# Reading a nanobody interface, mutation by mutation

Our starting design is a 114-residue nanobody (VHH), and it has no reliably predicted position on its target, an SgcJ/EcaC family oxidoreductase from Nonomuraea. All structures and binding outcomes here are computed, and none comes from an assay.

Target sequence: MSDKIRTENAASDHSASDHSASDHSASDHSASGQALSPGQGASPGTASANGEYAEIATLLTRLAEAWNAGDATAYAALFTEDADYITFDGRLTQGRDAIESSHRWLFDGPLKGSTMAAPADTRFKRLADGAVLVISTGGTTLNGQLRTSTVSFTAVRTPQGWRFASFQNTRVSH

Starting design: QVQLVESGGGLVQVGGSLRLSCVVSGSDSDPLKMGWYRQAPGKRREMVADIFYDGDPMYAGSVKGRFTISRDNAKKTSYLQMNNVKPEDTGVYYCRLWDYNEYWGQGTQVTVSS

In silico complex, binder last:
């Protein structure tokens, strides 16, 4: 896929929403998947899964809150110390400290005043004990312009609670 | 209205140098990423280089080491320094801006002659 390396052109362009963990795409579509639909918590076997998915959903909400506050420290704190963060244009940012500093740059500059909607349309897939794949549609708005993306996270359980170990943003093409 | 004004194109000898500039006006926000693409006759438009708000650049393999992209955020300007140019660098060079929308300049011709 040579185009992704050299030309991350239109596909990567809108990653203004590439803080797009921040992209409201996560809330844009009510993709029901493993989003905490009511039916998921009905049986004993799913009660544990519903509990952990609810905790991860809270993490997504806090991500949006940190974005909307322009709070790079709070934003990065939701990630593990060694997290991998891939933006819309293919840039890889590694580590909580780097995620924090890059978001401070963005919140102080080109993304100042942007907003991220609360997550809505989230799917969960348990990969292993303590590891969950999260697929969501995100959206952010800046100066009245909406950006949408499909985003993925890997959420992991740590001694301090659930945190994101990875993030990847793919801008929704038209 | 967002406008991209390119300058610096023209004729350059093989092995020579040329500097392209692109000034962005009419934008209410800082561009996240600015870049340059080129199109040779009969070929598709290809990425040459781009540069993120924090100054982090990316280059096509064919120009890495010869071309340098930079940006001046205060002036909302990107620059493409083309050194050691080759005949295959001939084409129309387009400035590109990534914001919440995609914007393109009208292009400036670069012709590399021997």
């Amino acid at each position: 896929m040579s185009d992704k390396i050299r030309t991350e052109n239109a596909a990567s362009d809108h990653s203004a929403s590439d803080h797009s963990a921040s992209d409201h795409s996560a809330s844009d579509h009510s993709a029901s998947g493993q989003a905490l639909s009511p039916g998921q918590g009905a049986s004993p076997g799913t009660a544990s899964a519903n509990g952990e998915y609810a905790e991860i959903a809270t993490l997504l909400t806090r991500l949006a809150e940190a974005w909307n506050a322009g709070d790079a420290t709070a934003y990065a704190a939701l990630f593990t110390e060694d997290a991998d963060y891939i933006t819309f244009d293919g840039r890889l940012t590694q580590g909580r400290d780097a995620i924090e500093s890059s978001h401070r740059w963005l919140f102080d500059g080109p993304l100042k005043g942007s907003t991220m909607a609360a997550p809505a349309d989230t799917r969960f897939k348990r990969l292993a004990d303590g590891a969950v794949l999260v697929i969501s549609t995100g959206g952010t708005t800046l100066n009245g312009q909406l950006r949408t993306s499909t985003v993925s996270f890997t959420a992991v359980r740590t001694p301090q609670g659930w945190r994101f170990a990875s993030f990847q943003n793919t801008r929704v093409s038209h | 209205q967002v406008q991209l004004v390119e300058s610096g194109g023209g004729l350059v000898q093989v092995g020579g140098s040329l500097r392209l500039s692109c000034v962005v006006s009419g934008s209410d926000s800082d561009p996240l990423k600015m870049g340059w693409y080129r199109q040779a006759p009969g070929k598709r438009r290809e990425m040459v280089a781009d540069i993120f708000y924090d100054g982090d650049p990316m280059y096509a393999g064919s120009v890495k080491g010869r071309f340098t992209i930079s940006r001046d955020n205060a002036k909302k300007t990107s620059y493409l320094q083309m050194n050691n140019v080759k005949p295959e660098d001939t084409g129309v060079y387009y400035c590109r801006l990534w914001d919440y929308n995609e914007y393109w300049g009208q292009g400036t011709q670069v012709t590399v002659s021997s």

Numbering runs sequentially along each chain, without an antibody scheme. A script chooses mutations in the binder, and each trial is compared with the working design, the best so far. Only improvements carry forward.

## CDR1 and the other binding loops

Trial 1 combines p.Leu32Ile in CDR1, p.Asp54Glu in CDR2 and p.Tyr100Gln in CDR3. Without a dependable pose, the old residues have no assignable contacts. For this binder, the trio is predicted to help binding, and it becomes the working design.

Ile32 grazes the target's Leu106, Pro110, Leu111 and Arg171, while Glu54 rests on its Trp105. Gln100 hydrogen-bonds to the target backbone at Thr140 and Gln145 and lies against Leu142, Gln145 and Arg147. A flexible amide suits exposed backbone, but the three mutations share the credit.

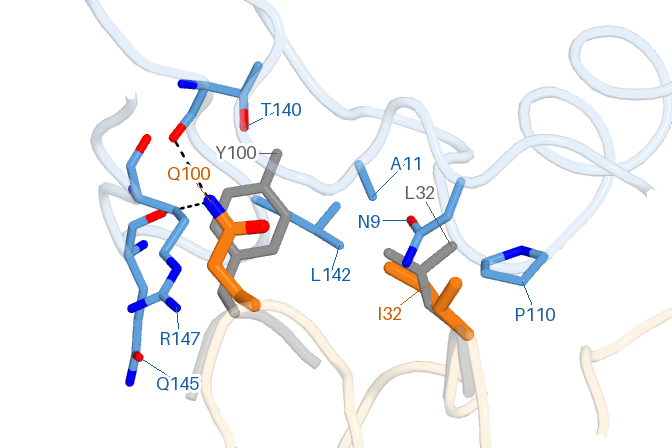
Positions of p.Tyr100Gln and p.Leu32Ile with target Pro110, Thr140, Leu142, Gln145 and Arg147; old side chains are gray, new ones orange and target residues blue. Only one of the repeated predictions is pictured each time, with dashes for its possible hydrogen bonds; the description keeps to bonds found in a majority of the models.

Trial 2 makes p.Ser29Ala and p.Ile32Met in CDR1, with p.Gly55Thr in CDR2. Ser29 brushes the target's Pro110, Leu142 and Asn143, Ile32 has its light contacts, and Gly55 has no steady partner. What happens to predicted binding is that it falls sharply. No dependable pose remains. Methionine is more flexible than isoleucine, and threonine restricts a backbone more than glycine, but we cannot separate these effects.

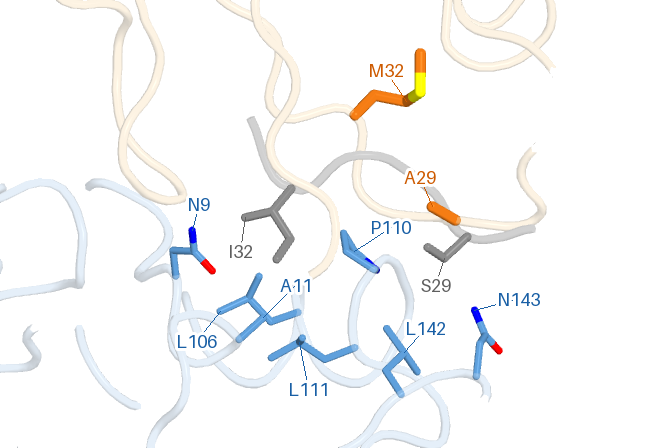
Overlay of p.Ile32Met and p.Ser29Ala on the earlier pose, with target Leu106, Pro110, Leu111, Leu142 and Asn143.

Trial 3 tests p.Ile32Thr alone, at the residue skimming the target's Leu106, Pro110 and Leu111. The predicted verdict is strongly detrimental, and the pose becomes uncertain. Threonine keeps the branching but is smaller and polar, so this patch probably prefers isoleucine's larger hydrophobic surface.

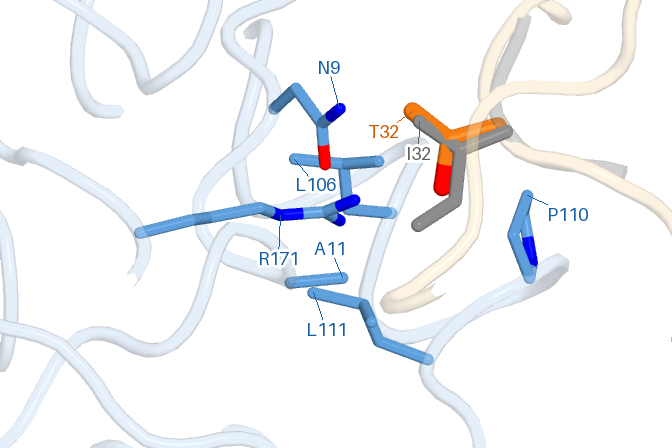
Overlay of p.Ile32Thr on the earlier pose, with target Leu106, Pro110, Leu111 and Arg171.

Trial 4 is p.Asp30Ala, at a CDR1 residue lying against the target's Pro110. Here is what it does to this binder: it lowers predicted affinity. The variant cannot be placed reliably. Alanine may offer Pro110 too little surface, or the carboxylate may help shape CDR1.

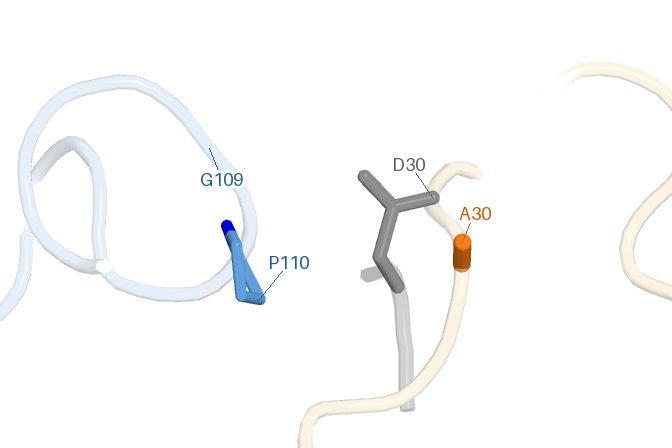
The p.Asp30Ala site with target Gly109 and Pro110.

Trial 5 is p.Tyr53Lys, in CDR2, where the tyrosine covers the target's Gly109 and Pro110. Think of it as a large downgrade to predicted binding, with no settled pose. Aromatic rings sit well against proline and the backbone exposed at glycine, and a flexible, charged lysine is probably a poor substitute.

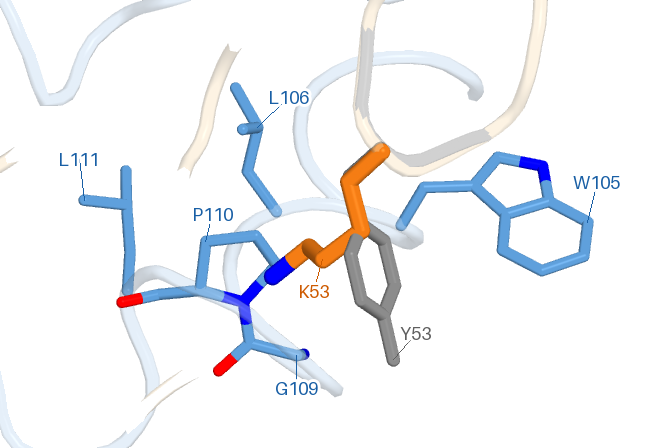
Overlay of p.Tyr53Lys on the earlier pose, with target Trp105, Gly109 and Pro110.

## Around the target's Asp89 and Arg91

Trial 6 brings together p.Asp28Glu, p.Phe52Tyr and p.Tyr53Asp. Asp28, in CDR1, just reaches the target's Asn143; in CDR2, Phe52 leans on its Arg91 and Tyr53 on its Gly109 and Pro110. For this binder, the combination is predicted to hinder binding severely, leaving no trustworthy pose. Losing the ring at 53 is a plausible cause, as in trial 5, though it is not isolated here.

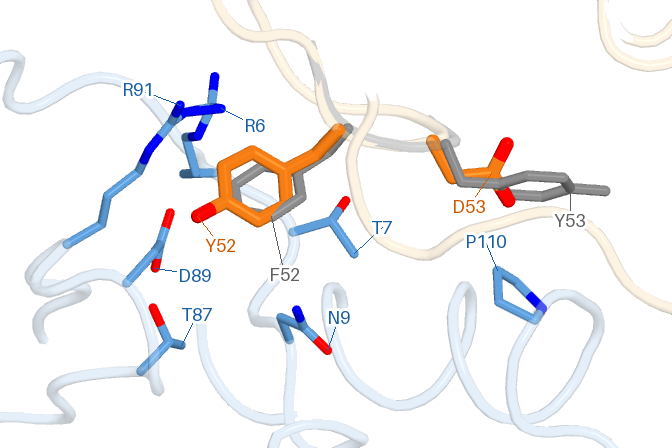
Overlay of p.Phe52Tyr and p.Tyr53Asp on the earlier pose, with target Asp89, Arg91 and Pro110.

Trial 7 is p.Lys33Arg. This CDR1 lysine sits against the target's Asp89 and forms a salt bridge with it, close to the target's positively charged Arg91. What happens to modelled binding is that it drops steeply, and the pose is unresolved. Charge is conserved, so shape is the likely issue: the broad guanidinium group may not fit beside another arginine.

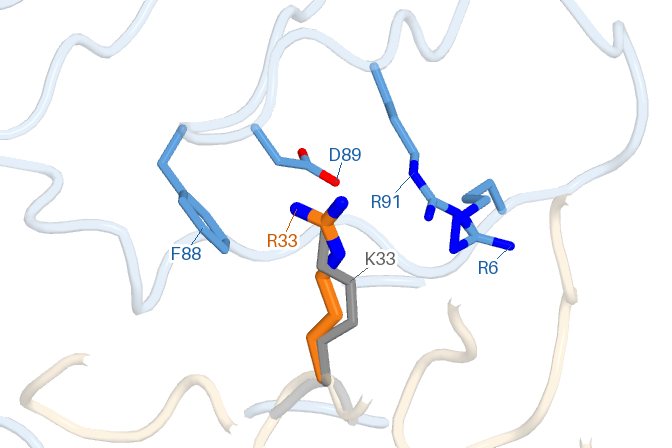
Overlay of p.Lys33Arg on the earlier pose, with target Phe88, Asp89 and Arg91.

Trial 8 combines p.Phe52Asp, p.Glu54Gln and p.Asn101Thr. Phe52 contacts the target's Arg91, Glu54 contacts its Trp105, and Asn101, in CDR3, hydrogen-bonds to its Gln145. The computed verdict is heavily detrimental, with no reliable placement. An aspartate near Arg91 looks attractive but gives up a ring's broad surface; either companion mutation could also contribute.

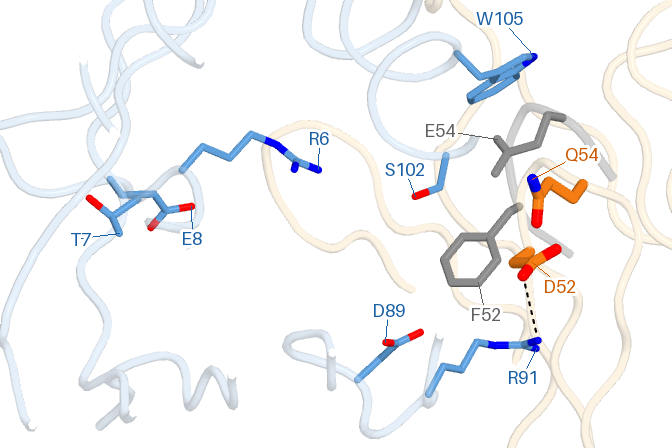
The p.Phe52Asp and p.Glu54Gln sites with target Asp89, Arg91 and Trp105.

Trial 9 makes p.Phe52Tyr alone, on the ring lying against the target's Arg91. Here is what it does: it raises predicted affinity greatly, giving a new working design.

Tyr52 hydrogen-bonds to the target's Asp89 and Arg91 and presses against both, as well as Trp105. The pose shifts, and the binder's Ile32 settles against target Leu106. Tyrosine probably suits this site because it keeps the ring while adding a hydroxyl that can both donate and accept hydrogen bonds. The loss in trial 6 therefore points to that trial's other mutations.

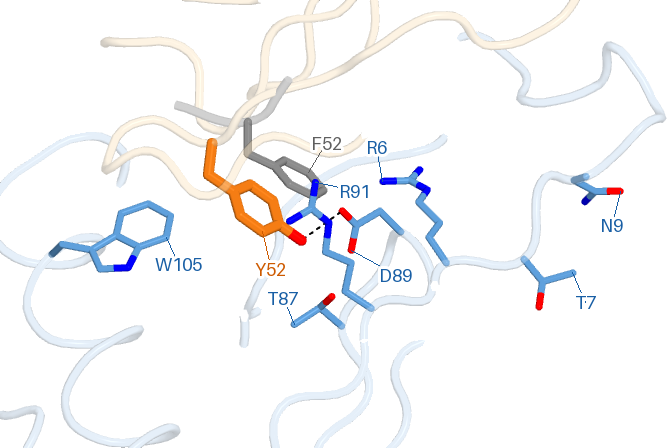
The p.Phe52Tyr site with target Thr87, Asp89, Arg91 and Trp105.

## CDR3, CDR1 and the target's Leu142 region

Trial 10 pairs p.Ser29Ala with p.Asp99Trp. Ser29 lightly touches the target's Pro110, Leu142 and Asn143, while Asp99, in CDR3, only grazes its His19. Think of the pair as a downgrade to expected binding.

Trp99 lies on the target's Leu142 and Asn143 and makes a backbone hydrogen bond to Arg171, while Ala29 only skims Asn143. The binder moves, however, and its Asp56 loses a backbone hydrogen bond to target Arg91. The bulky ring may gain local contact at the expense of the fit elsewhere, though Ala29 could share the blame.

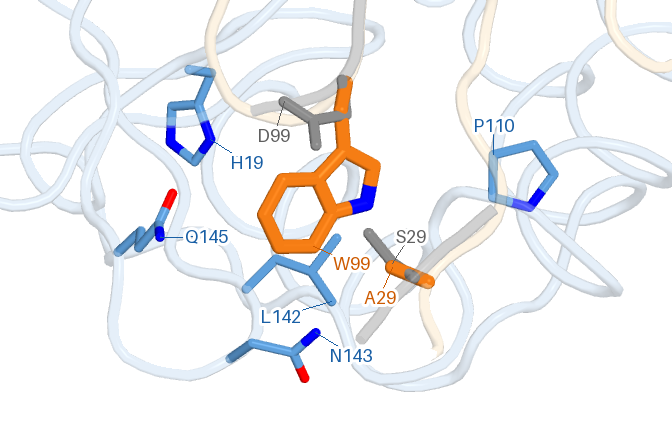
The p.Asp99Trp and p.Ser29Ala sites with target His19, Pro110, Leu142 and Asn143.

Trial 11 makes p.Asn101Asp and p.Glu102Asp in CDR3. Asn101 hydrogen-bonds to the target's Gln145. Glu102 forms a salt bridge with target Arg171, shares a backbone hydrogen bond with Ala16 and lies against the like-charged Asp18. For this binder, the pair is predicted to hinder binding.

Asp101 keeps the Gln145 bond, but Asp102 has no steady partner, perhaps because it is too short. In the shifted pose, the binder's Gln100 gains packing on target Leu142 but loses its Thr140 bond and Arg147 contact, and the binder's Lys33 loses its packing against Asp89.

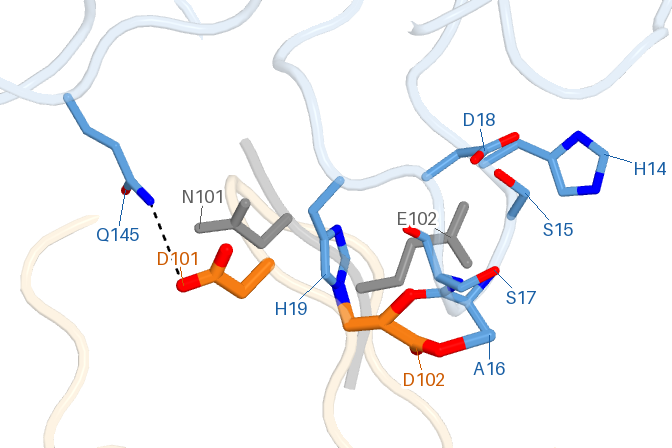
The p.Glu102Asp and p.Asn101Asp sites with target Ala16, Asp18 and Gln145.

Trial 12 isolates p.Asn101Asp, again replacing the amide bonded to the target's Gln145. What happens to predicted binding is that it goes down. Asp101 now forms a salt bridge with target Arg147 instead, and as the pose shifts, the binder's Gln100 trades packing on Gln145 for Leu142. Both variants with Asp101 disturb Gln100, which suggests that a neutral amide supports this loop better.

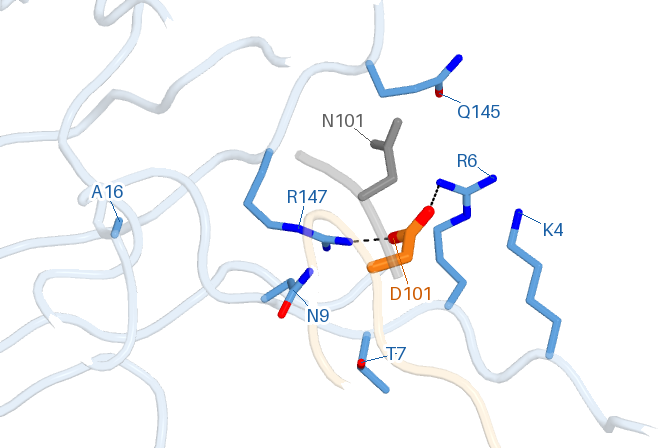
The p.Asn101Asp site with target Gln145 and Arg147.

Trial 13 combines p.Ser29Gln and p.Asp30Tyr, where Ser29 brushes the target's Pro110, Leu142 and Asn143 and Asp30 rests on Pro110. The modelled verdict is strongly detrimental. The pose shifts, with Gln29 against target Leu142 and Tyr30 against Gly109 and Pro110. These reasonable-looking contacts do not explain the loss.

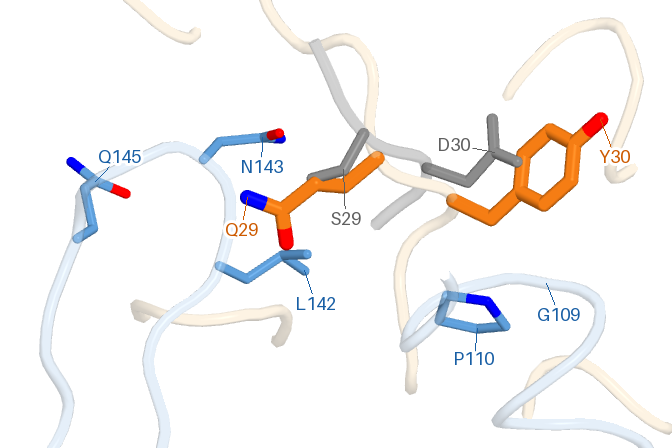
The p.Ser29Gln and p.Asp30Tyr sites with target Gly109, Pro110, Leu142 and Asn143.

## The target's Phe88 to Arg91 stretch and its surroundings

Trial 14 is p.Tyr52Asn, at the residue that hydrogen-bonds to the target's Asp89 and Arg91 and lies against Trp105. Here is what it does: it lowers computed affinity sharply, and no clear pose emerges. Asparagine can hydrogen-bond too, but probably lacks the reach and flat surface this site needs.

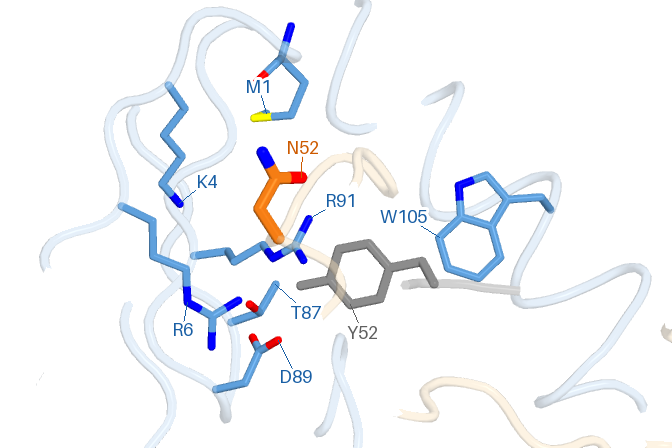
Overlay of p.Tyr52Asn on the earlier pose, with target Asp89, Arg91 and Trp105.

Trial 15 pairs p.Ile32Val with p.Trp98Gln. Ile32 now nestles against the target's Ser20, Leu106, Pro110 and Leu111, and Trp98, in CDR3, against its Asp18 and Phe88. Think of this as a major downgrade to predicted binding, with the placement left uncertain. Both mutations remove hydrophobic surface, and either could be responsible.

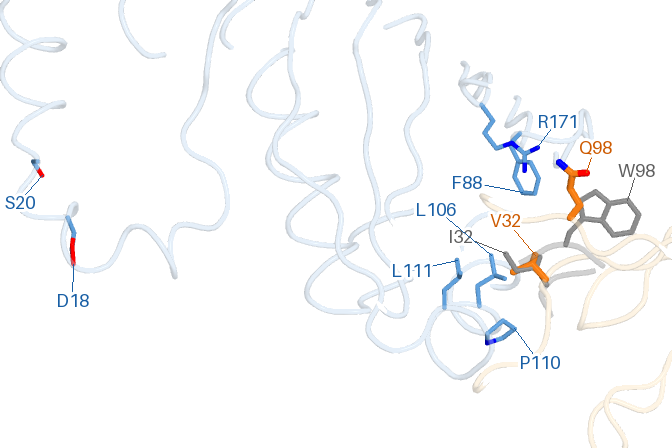
The p.Ile32Val and p.Trp98Gln sites with target Asp18, Phe88, Leu106, Pro110 and Leu111.

Trial 16 makes p.Tyr52Ser and p.Trp98His, changing the tyrosine bonded to the target's Asp89 and Arg91 and the tryptophan on its Phe88. For this binder, the pair is expected to hinder binding greatly, and no dependable pose results. Serine keeps a hydroxyl and histidine a ring, but each may be too small to reach the old partners.

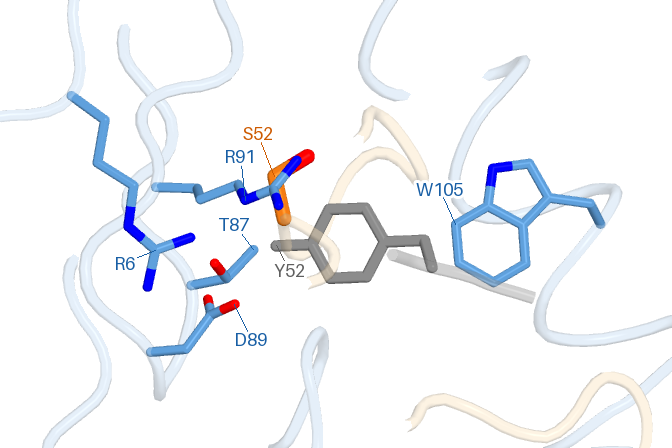
Overlay of p.Tyr52Ser on the earlier pose, with target Asp89, Arg91 and Trp105.

Trial 17 tests p.Trp98Arg alone, at the indole contacting the target's Asp18 and Phe88. What happens to predicted binding is that it falls a long way, again without a settled pose. Arginine could in principle pair with Asp18, yet all three replacements at 98 suggest that a large aromatic surface against Phe88 matters more.

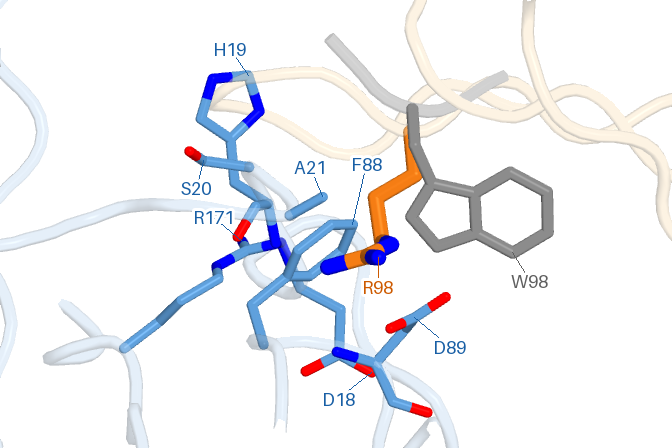
Overlay of p.Trp98Arg on the earlier pose, with target Asp18, Phe88 and Asp89.

Trial 18 combines p.Met58Arg in CDR2 with p.Asp99Ser in CDR3. Met58 lies against the target's Arg91, and Asp99 only skims its His19. The predicted verdict is beneficial, and both mutations join the working design.

Arg58 keeps the contact with Arg91 despite their like charges, and Ser99 makes a backbone hydrogen bond to target Arg171. As the pose shifts, the binder's Gln100 gains packing on Leu142 and loses its Thr140 bond. Arginines can stack when acidic groups are nearby, and serine may permit the Arg171 bond without tryptophan's bulk, but neither mutation is tested alone.

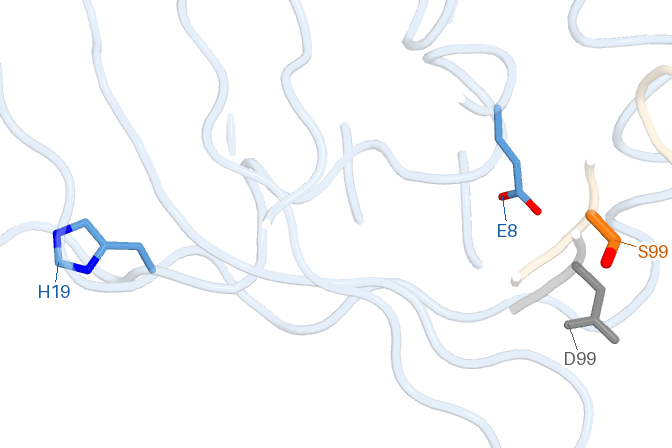
The p.Asp99Ser site with target Glu8 and His19.

## The whole interface

The best design carries p.Leu32Ile, p.Phe52Tyr, p.Asp54Glu, p.Met58Arg, p.Asp99Ser and p.Tyr100Gln. It is predicted to bind far better than the start, with a confidently modelled interface. Its final model does show the bond from Gln100 to target Thr140, so that contact may be marginal.

Final design: QVQLVESGGGLVQVGGSLRLSCVVSGSDSDPIKMGWYRQAPGKRREMVADIYYEGDPRYAGSVKGRFTISRDNAKKTSYLQMNNVKPEDTGVYYCRLWSQNEYWGQGTQVTVSS

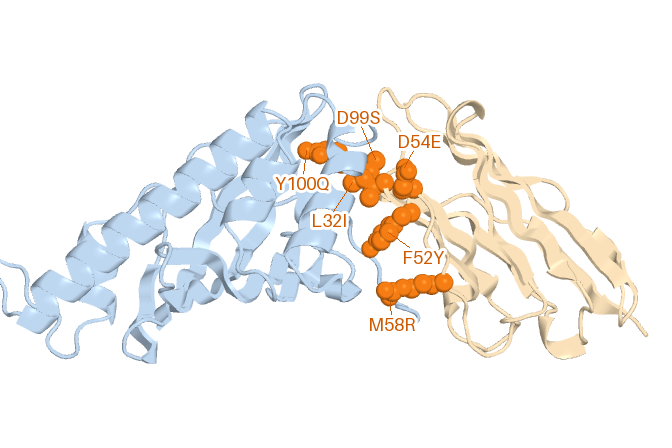
The final complex, with the target pale blue, the binder pale orange and side chains that differ from the start as orange spheres.

What does this target want? At its Asp89 and Arg91, the predictions favor a binder tyrosine at 52, supplying both ring and hydroxyl, and a lysine at 33 to pair with Asp89. The binder's Asp50 and Asp56 form salt bridges with Arg91, which may help accommodate Arg58, though neither aspartate is varied.

On the target's Trp105, Leu106, Gly109 and Pro110, the predictions favor isoleucine at 32 and an aromatic ring at 53, flanked by Asp30 and Glu54. Against its Phe88, they favor tryptophan at 98. The rest of CDR3 fares best polar: Gln100 and Asn101 offer neutral amides to the target's Thr140 to Arg147 stretch, while Ser99 and Glu102 engage its Arg171.

The predictions argue against giving up the rings at 52, 53 and 98, a polar residue at 32, arginine at 33 and aspartate at 101. They also caution, on the evidence of paired mutations, against added bulk at 29, 30 and 99 and a shorter acid at 102. Here a new contact is no guarantee of better predicted binding, especially if it unsettles the contacts already made.